A tyrosine on the target lies where the binder's second helix gives way to a glycine-rich loop, offering a ring to pack against and a hydroxyl for hydrogen bonding. It belongs to a largely helical site on a protein kinase-like domain protein from Beauveria, and the sequence shown may be just one domain. All structures and outcomes here are computed predictions, with no laboratory test behind them.

Target sequence: MPKNLGAPVLCDFGSAVNGGVDHLEDVQPNIYRAPEVILEVPWTYSVDIWNVGCMIWDIFEGGSLFTGQDPELNVYRSRAHLAEIIGLLGPPPSALIARGQLSHRFFTEGKFSALKTELNPVTLEQRETTLSGEDKADFLRFMRRMLQWEPEKRSSAKSLAQDDWIVRQLKA

Starting minibinder: DDEDKAIAKALREMIKRLRELFKEFPNFREFLEFIREIFEVLDEEIEKDKKDDGGHPGGGSYFVKFLIKFLKRFPKRLRKKMQ

A model of the two together, with the target as the first chain:
């Protein structure tokens, strides 16, 4: 990135994309990847809600919600990413598992079987140490509108922009 | 390909810069304005795609498109801090 221009990162990024990126799905950070993408469940716009949820957490907390670091291989792996999601949200609904073309690689008879080591069960409440009281409760409720296993249960971008907590805070 | 790799690298760098911005100046109201703007732009991009293509199954690509549009609308004072 050139250092000499005011906001060159923003300008260079926009120009590069306008210059002909035809397939953008491969450029999202793997750690922001929605679980239905990992499991190969047919997906739609709600994958972006999950992606943005992970980005918001990363920006606010100063560190990624998921790393996907495989404890045996020390590199990113989908099985490690899923294990982290399970540790955070609990197991996925069996209905979601049944829809995934790749679910059989990670689950056996509805139970996670892709890693031998224990899952890391750390809740969102335990992870959130920046806020306290009602602010913490409101933030985590907002985050959970995006961080849902089932794509259909995630809030729409429109309703998230109009979230009651956000609206109240910005009017005060 | 090489263009896709360049965009992914630029995206990761922008996320790093945004993280640093809010770490140094943790203004809760500005963070909430940032969140609201993110979803307003994302909604606009999704609705535009629905009209142009009649809906797009399997489209994870909108995350990058929305970030580009969002960054062009980023509040001026926050863009200045990213310099």

The binder's first helix runs across target F13, P29, M55 and I59. Its second covers a hydrophobic surface that includes target V52, I56, F142 and W165, ending by the tyrosine, Y45. The third lies against target V27, Y32 and M55. Substitutions always refer to the binder, and the starting design is the first running best.

The candidate E3N/F39Q/Q83E ranks far worse, and it cannot be placed on the target with confidence. In the starting design, binder F39 sits among target V52, I56, F142, M146, A157, L160 and A161, whereas binder E3 only grazes the target and Q83 has no lasting contact. Putting a polar amide in that hydrophobic pocket is the likeliest cause, although F39Q is not tested alone.

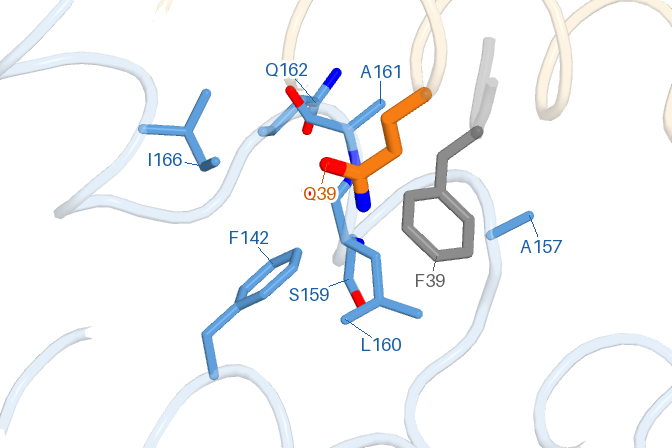
F39Q laid onto the earlier pose near target F142, A157 and L160, with the old side chain in gray, the new one in orange and target residues in blue. The close-ups each come from a single predicted structure, whose polar contacts are dashed; the discussion ignores those that don't recur across predictions.

D52K leaves predicted binding about the same. This position, late in the second helix, makes no consistent contact as either aspartate or lysine, so the reversed charge probably has no target partner to attract or repel.

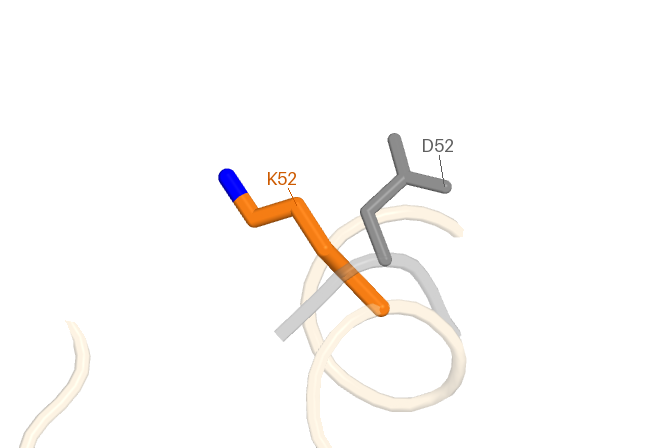
D52K, with no target residue near enough to draw.

With R79M, the ranking is essentially unchanged. The arginine in the fourth helix has no regular partner on the target, while methionine reaches target A7 and L10. A nonpolar side chain suits those neighbors, but the added contact brings no evident advantage and is not kept.

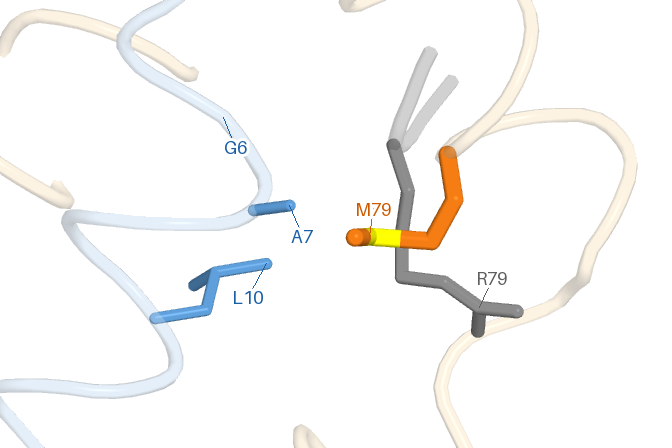
R79M beside target G6, A7 and L10.

L18Y is predicted to bind about as tightly as the running best. Leucine and tyrosine both rest against target I59 from the first helix. Elsewhere, binder I15 picks up target Y32 while some other packing lapses. The position seems to have room for a ring without profiting from it.

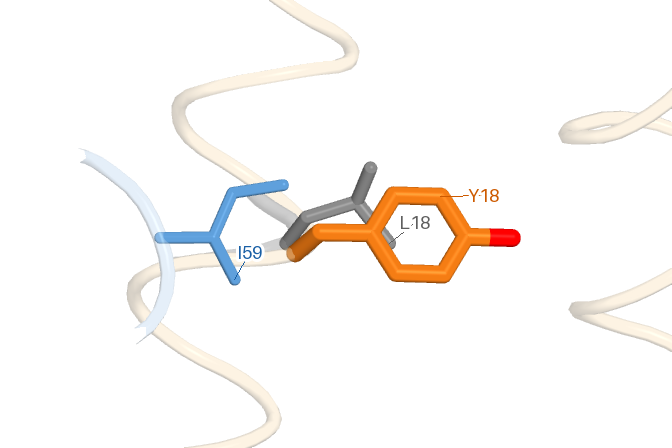
L18Y next to target I59, with the old binder laid onto the new pose.

For D43Y/I46W/F63V, predicted binding is weaker. Binder F63, in the third helix, spans target P29, Y32, N51, V52 and M55; valine meets only D48, V52 and M55, and the backbone hydrogen bond to D48 is gone. In the second helix, binder Y43 retains target K158 but loses A157, along with a negative charge that could complement the lysine. Binder W46 stays on target Y45. The cost may come from any of these substitutions or from their combination.

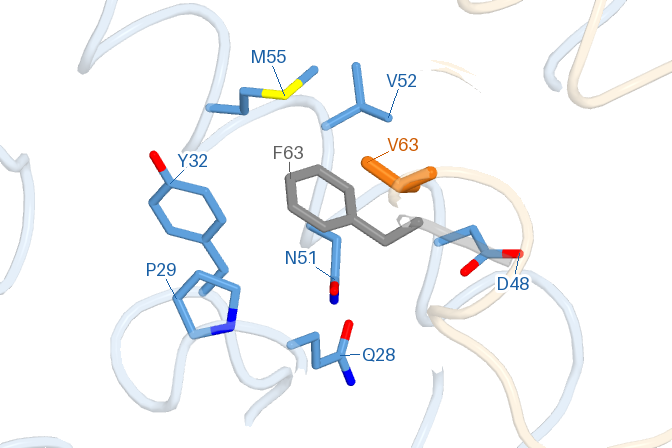
F63V among target P29, Y32, D48, N51, V52 and M55.

E3W/L11Y/L42P is expected to hurt binding badly, and no reliable bound arrangement emerges. In the running best, binder L42 lies against target D48 and A157 from within the second helix, where proline would remove a backbone hydrogen bond and could distort the stretch carrying F39. Binder L11 fits against target F13 and P29, where tyrosine may be too bulky. Both explanations are plausible, and neither is isolated.

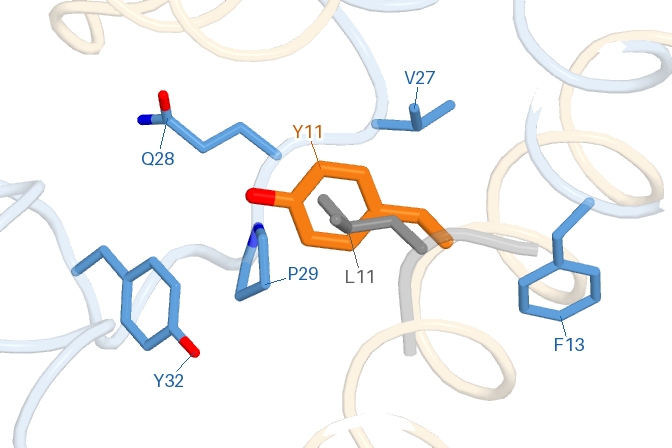
L11Y with target F13, V27, P29 and Y32.

The candidate R29M/S61A/L71M ranks level with the running best. Binder M29 gives up arginine's hydrogen bonds to the backbone of target Q169 and L170 but still lies against both. In the loop, binder A61 only brushes target E25, and in the third helix binder M71 leaves target L10 for a faint contact with F13. The original contacts appear dispensable, at least in this combination.

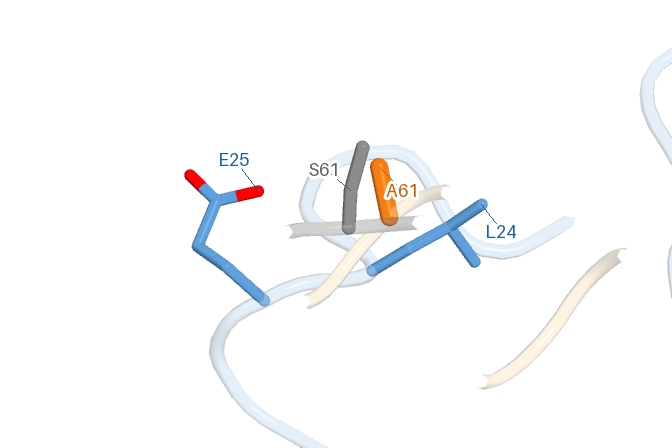
S61A near target L24 and E25.

F31V/R36W/L42I is predicted to bind far more weakly. Along the second helix, binder V31 keeps target F60 but no longer reaches I56, and binder I42 keeps target A157 but loses D48. Binder W36 stays against target A161 and L170, adding a contact with I166 and a hydrogen bond to the backbone of A161. Poorer filling of the hydrophobic surface, or the lower helix propensity of the beta-branched valine and isoleucine, may outweigh those gains, though the bulky tryptophan could also contribute to the loss.

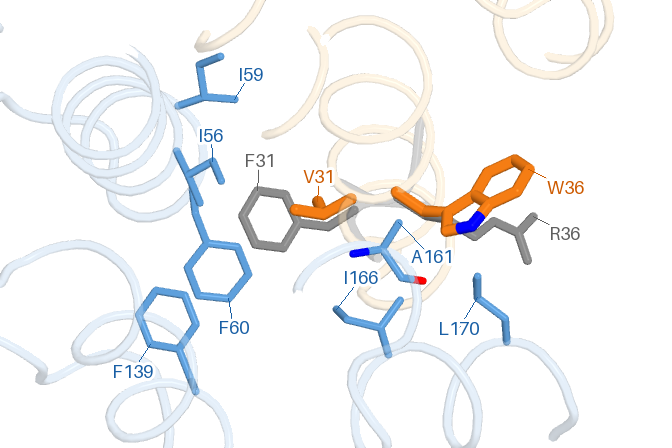
R36W and F31V with target I56, F60, A161, I166 and L170.

With F28Y/F34Y/I46S, predicted binding is much weaker. Binder Y28 trades target W165 for L131 and D135 while staying on F60, and binder Y34 loses the phenylalanine's hold on target I59. Binder S46 still meets target Y45, but offers its ring less nonpolar surface. Each substitution brings a hydroxyl onto the second helix's hydrophobic face, which may be the shared problem; their separate effects are unknown.

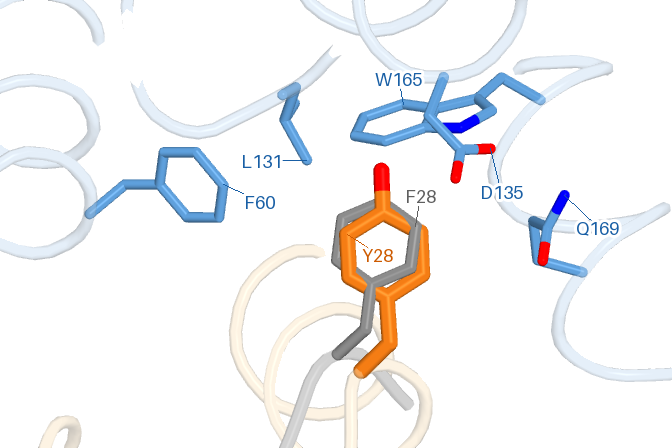
F28Y amid target F60, L131, D135 and W165.

E3R makes no appreciable difference to the ranking. Near the start of the first helix, glutamate skims target A16, G19 and G20, whereas arginine hydrogen-bonds to the backbone of G19. Such a peripheral bond probably competes with water, and contacts elsewhere are both gained and lost.

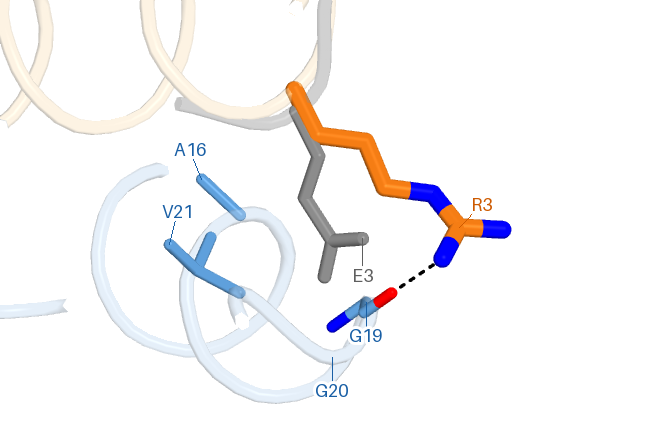
E3R alongside target A16, G19, G20 and V21.

E3D is expected neither to help nor to hurt. The shorter acid exchanges glutamate's marginal contacts for an equally light touch on target V21. With either charge tolerated, binder position 3 seems to matter little.

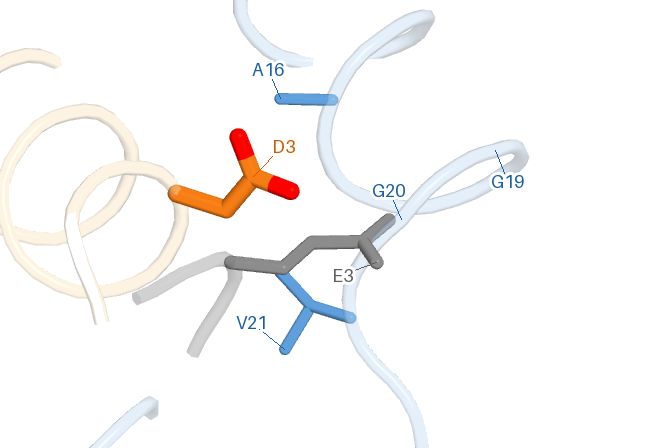
E3D alongside target A16, G19, G20 and V21.

R29L/G59H/F63N ranks about the same, so the starting design remains the running best. Binder N63 touches only target D48 in place of the broad aromatic contact, binder H59 leans on target W43 where glycine hardly reached it, and binder L29 keeps target Q169 without the hydrogen bonds. The binder also shifts on the target. The contacts do not explain why losing the ring costs so little, but binder F63 appears replaceable in some settings.

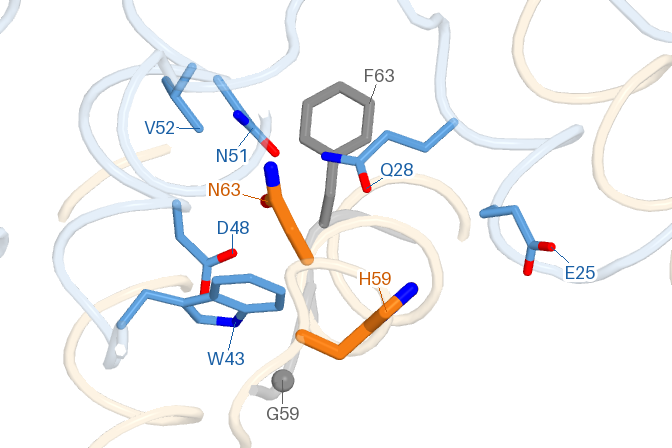
F63N and G59H near target W43, D48 and N51, with the old binder laid onto the new pose.

R19S is predicted to bind more tightly and becomes the running best. Arginine in the first helix forms a salt bridge with target D58. Serine gives that up, hydrogen-bonding instead to the backbone of target I59 and G62 and nestling against I59. Binder F31 also gains target I59, and binder L71 gains target F13. A short polar side chain may let the helix settle closer here, while tying down a long, flexible arginine may cost much of what its salt bridge provides.

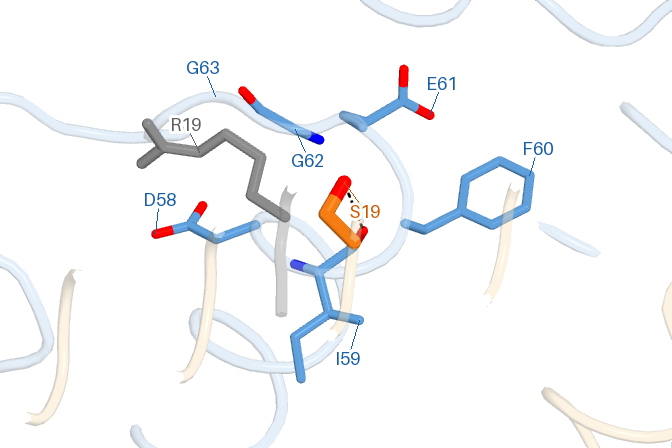
R19S with target D58, I59 and G62.

Adding K16R to the R19S design leaves predicted binding where it was. Neither lysine nor arginine engages the target steadily from this first-helix position, and the charge is conserved, which probably accounts for the result.

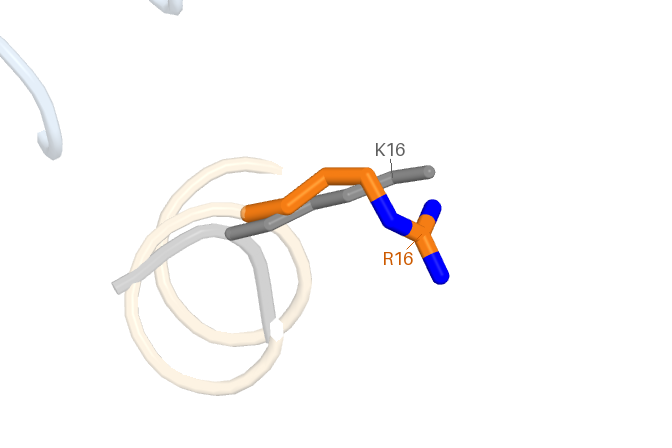
K16R, with no target residue within drawing range.

A8L/R12F/S61K is predicted to improve binding, and all three substitutions join R19S in the running best. Binder positions 8 and 12 previously had no stable contacts. Now L8 lies along target V27, Q28 and P29, and binder F12 covers target P29, I31 and Y32. In the loop, binder S61 had come to hydrogen-bond with target E25, D48 and N51, whereas lysine only skims target L24, E25 and D26. The wider hydrophobic face around target P29 is the likeliest source of the gain, although no substitution can be credited individually.

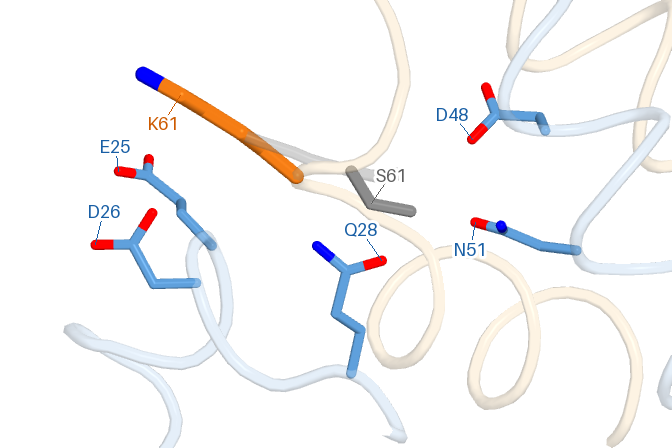
S61K near target E25, D26, D48 and N51.

D49K/H56K/K65R ranks on a par with the running best. Binder K49 stays against target Y45 and adds a salt bridge to target E25. Binder R65, at a previously unengaged position, also pairs with E25 and hydrogen-bonds to the backbone of target V21, while binder position 56 remains out of contact. The new charge pairs may only repay the cost of shedding water.

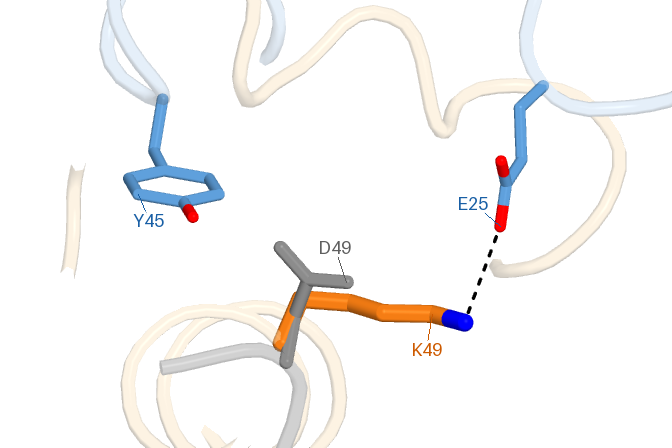
D49K with target E25 and Y45.

With L32V/D49R/M82L, predicted binding holds steady. Binder V32 retains target W165, I166 and Q169 and adds L170. Binder R49 loses the hydrogen bond to target Y45 and most of the contact. In the fourth helix, binder L82 keeps target G6 and L10 as its backbone pairing moves from target L5 and G6 to G6 and A7. Preserved nonpolar packing may explain the tolerance, though opposing effects could also cancel.

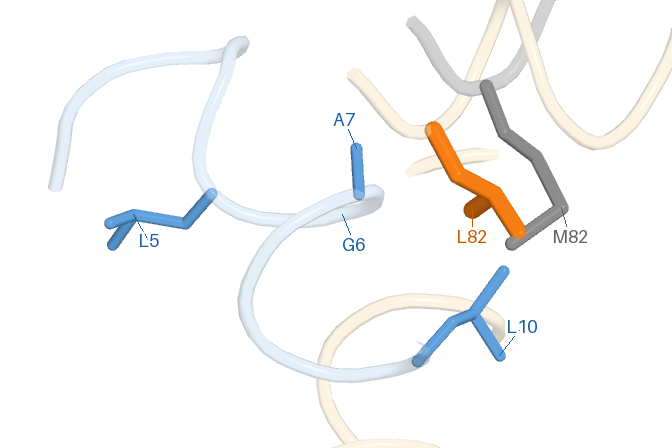
M82L beside target L5, G6, A7 and L10.

K9N has no clear effect on the ranking and is not carried forward. Neither side chain makes a persistent target contact from this first-helix position, so the lost charge probably matters little.

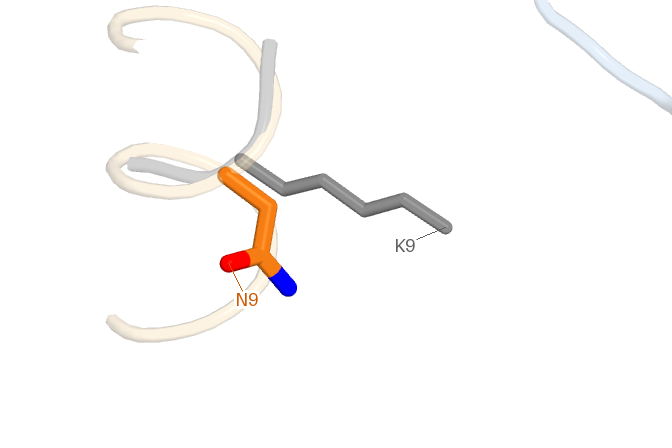
K9N, with no target residue close enough to show.

The best design overall carries A8L/R12F/R19S/S61K. It ranks far better than the start, and its interface is predicted with confidence.

Final sequence: DDEDKAILKALFEMIKRLSELFKEFPNFREFLEFIREIFEVLDEEIEKDKKDDGGHPGGGKYFVKFLIKFLKRFPKRLRKKMQ

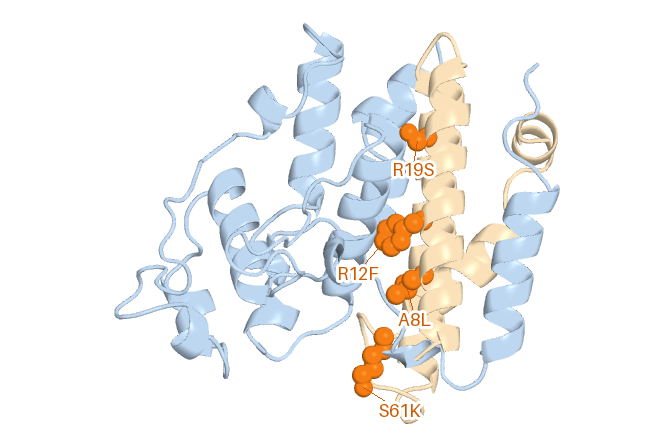
The final complex, with the target in pale blue, the binder in pale orange and the side chains that differ from the start as orange spheres.

The predictions favor a binder that covers this target's hydrophobic surface broadly. On the first helix, that means nonpolar side chains such as L8 and F12 joining L11 around target P29, a pairing tested only together with binder K61. At binder position 19, a small serine that bonds to the target backbone at I59 and G62 is preferred over arginine, the only gain traced to a single substitution.

On the second helix, the favored designs keep F39 in the pocket around target F142, the phenylalanines at 28, 31 and 34 over target I59, F60 and W165, binder L42 against target A157, and binder I46 on target Y45. Candidates that make this face more polar, trim it or insert proline rank far worse, though always with several substitutions at once, and valine is tolerated at binder position 32. Binder F63 is a reasonable choice over target Y32 and M55, but the evidence that it is needed is mixed. The predictions give little reason to pursue extra salt bridges to target E25 or changes at peripheral binder positions such as 3, 9, 16 and 52.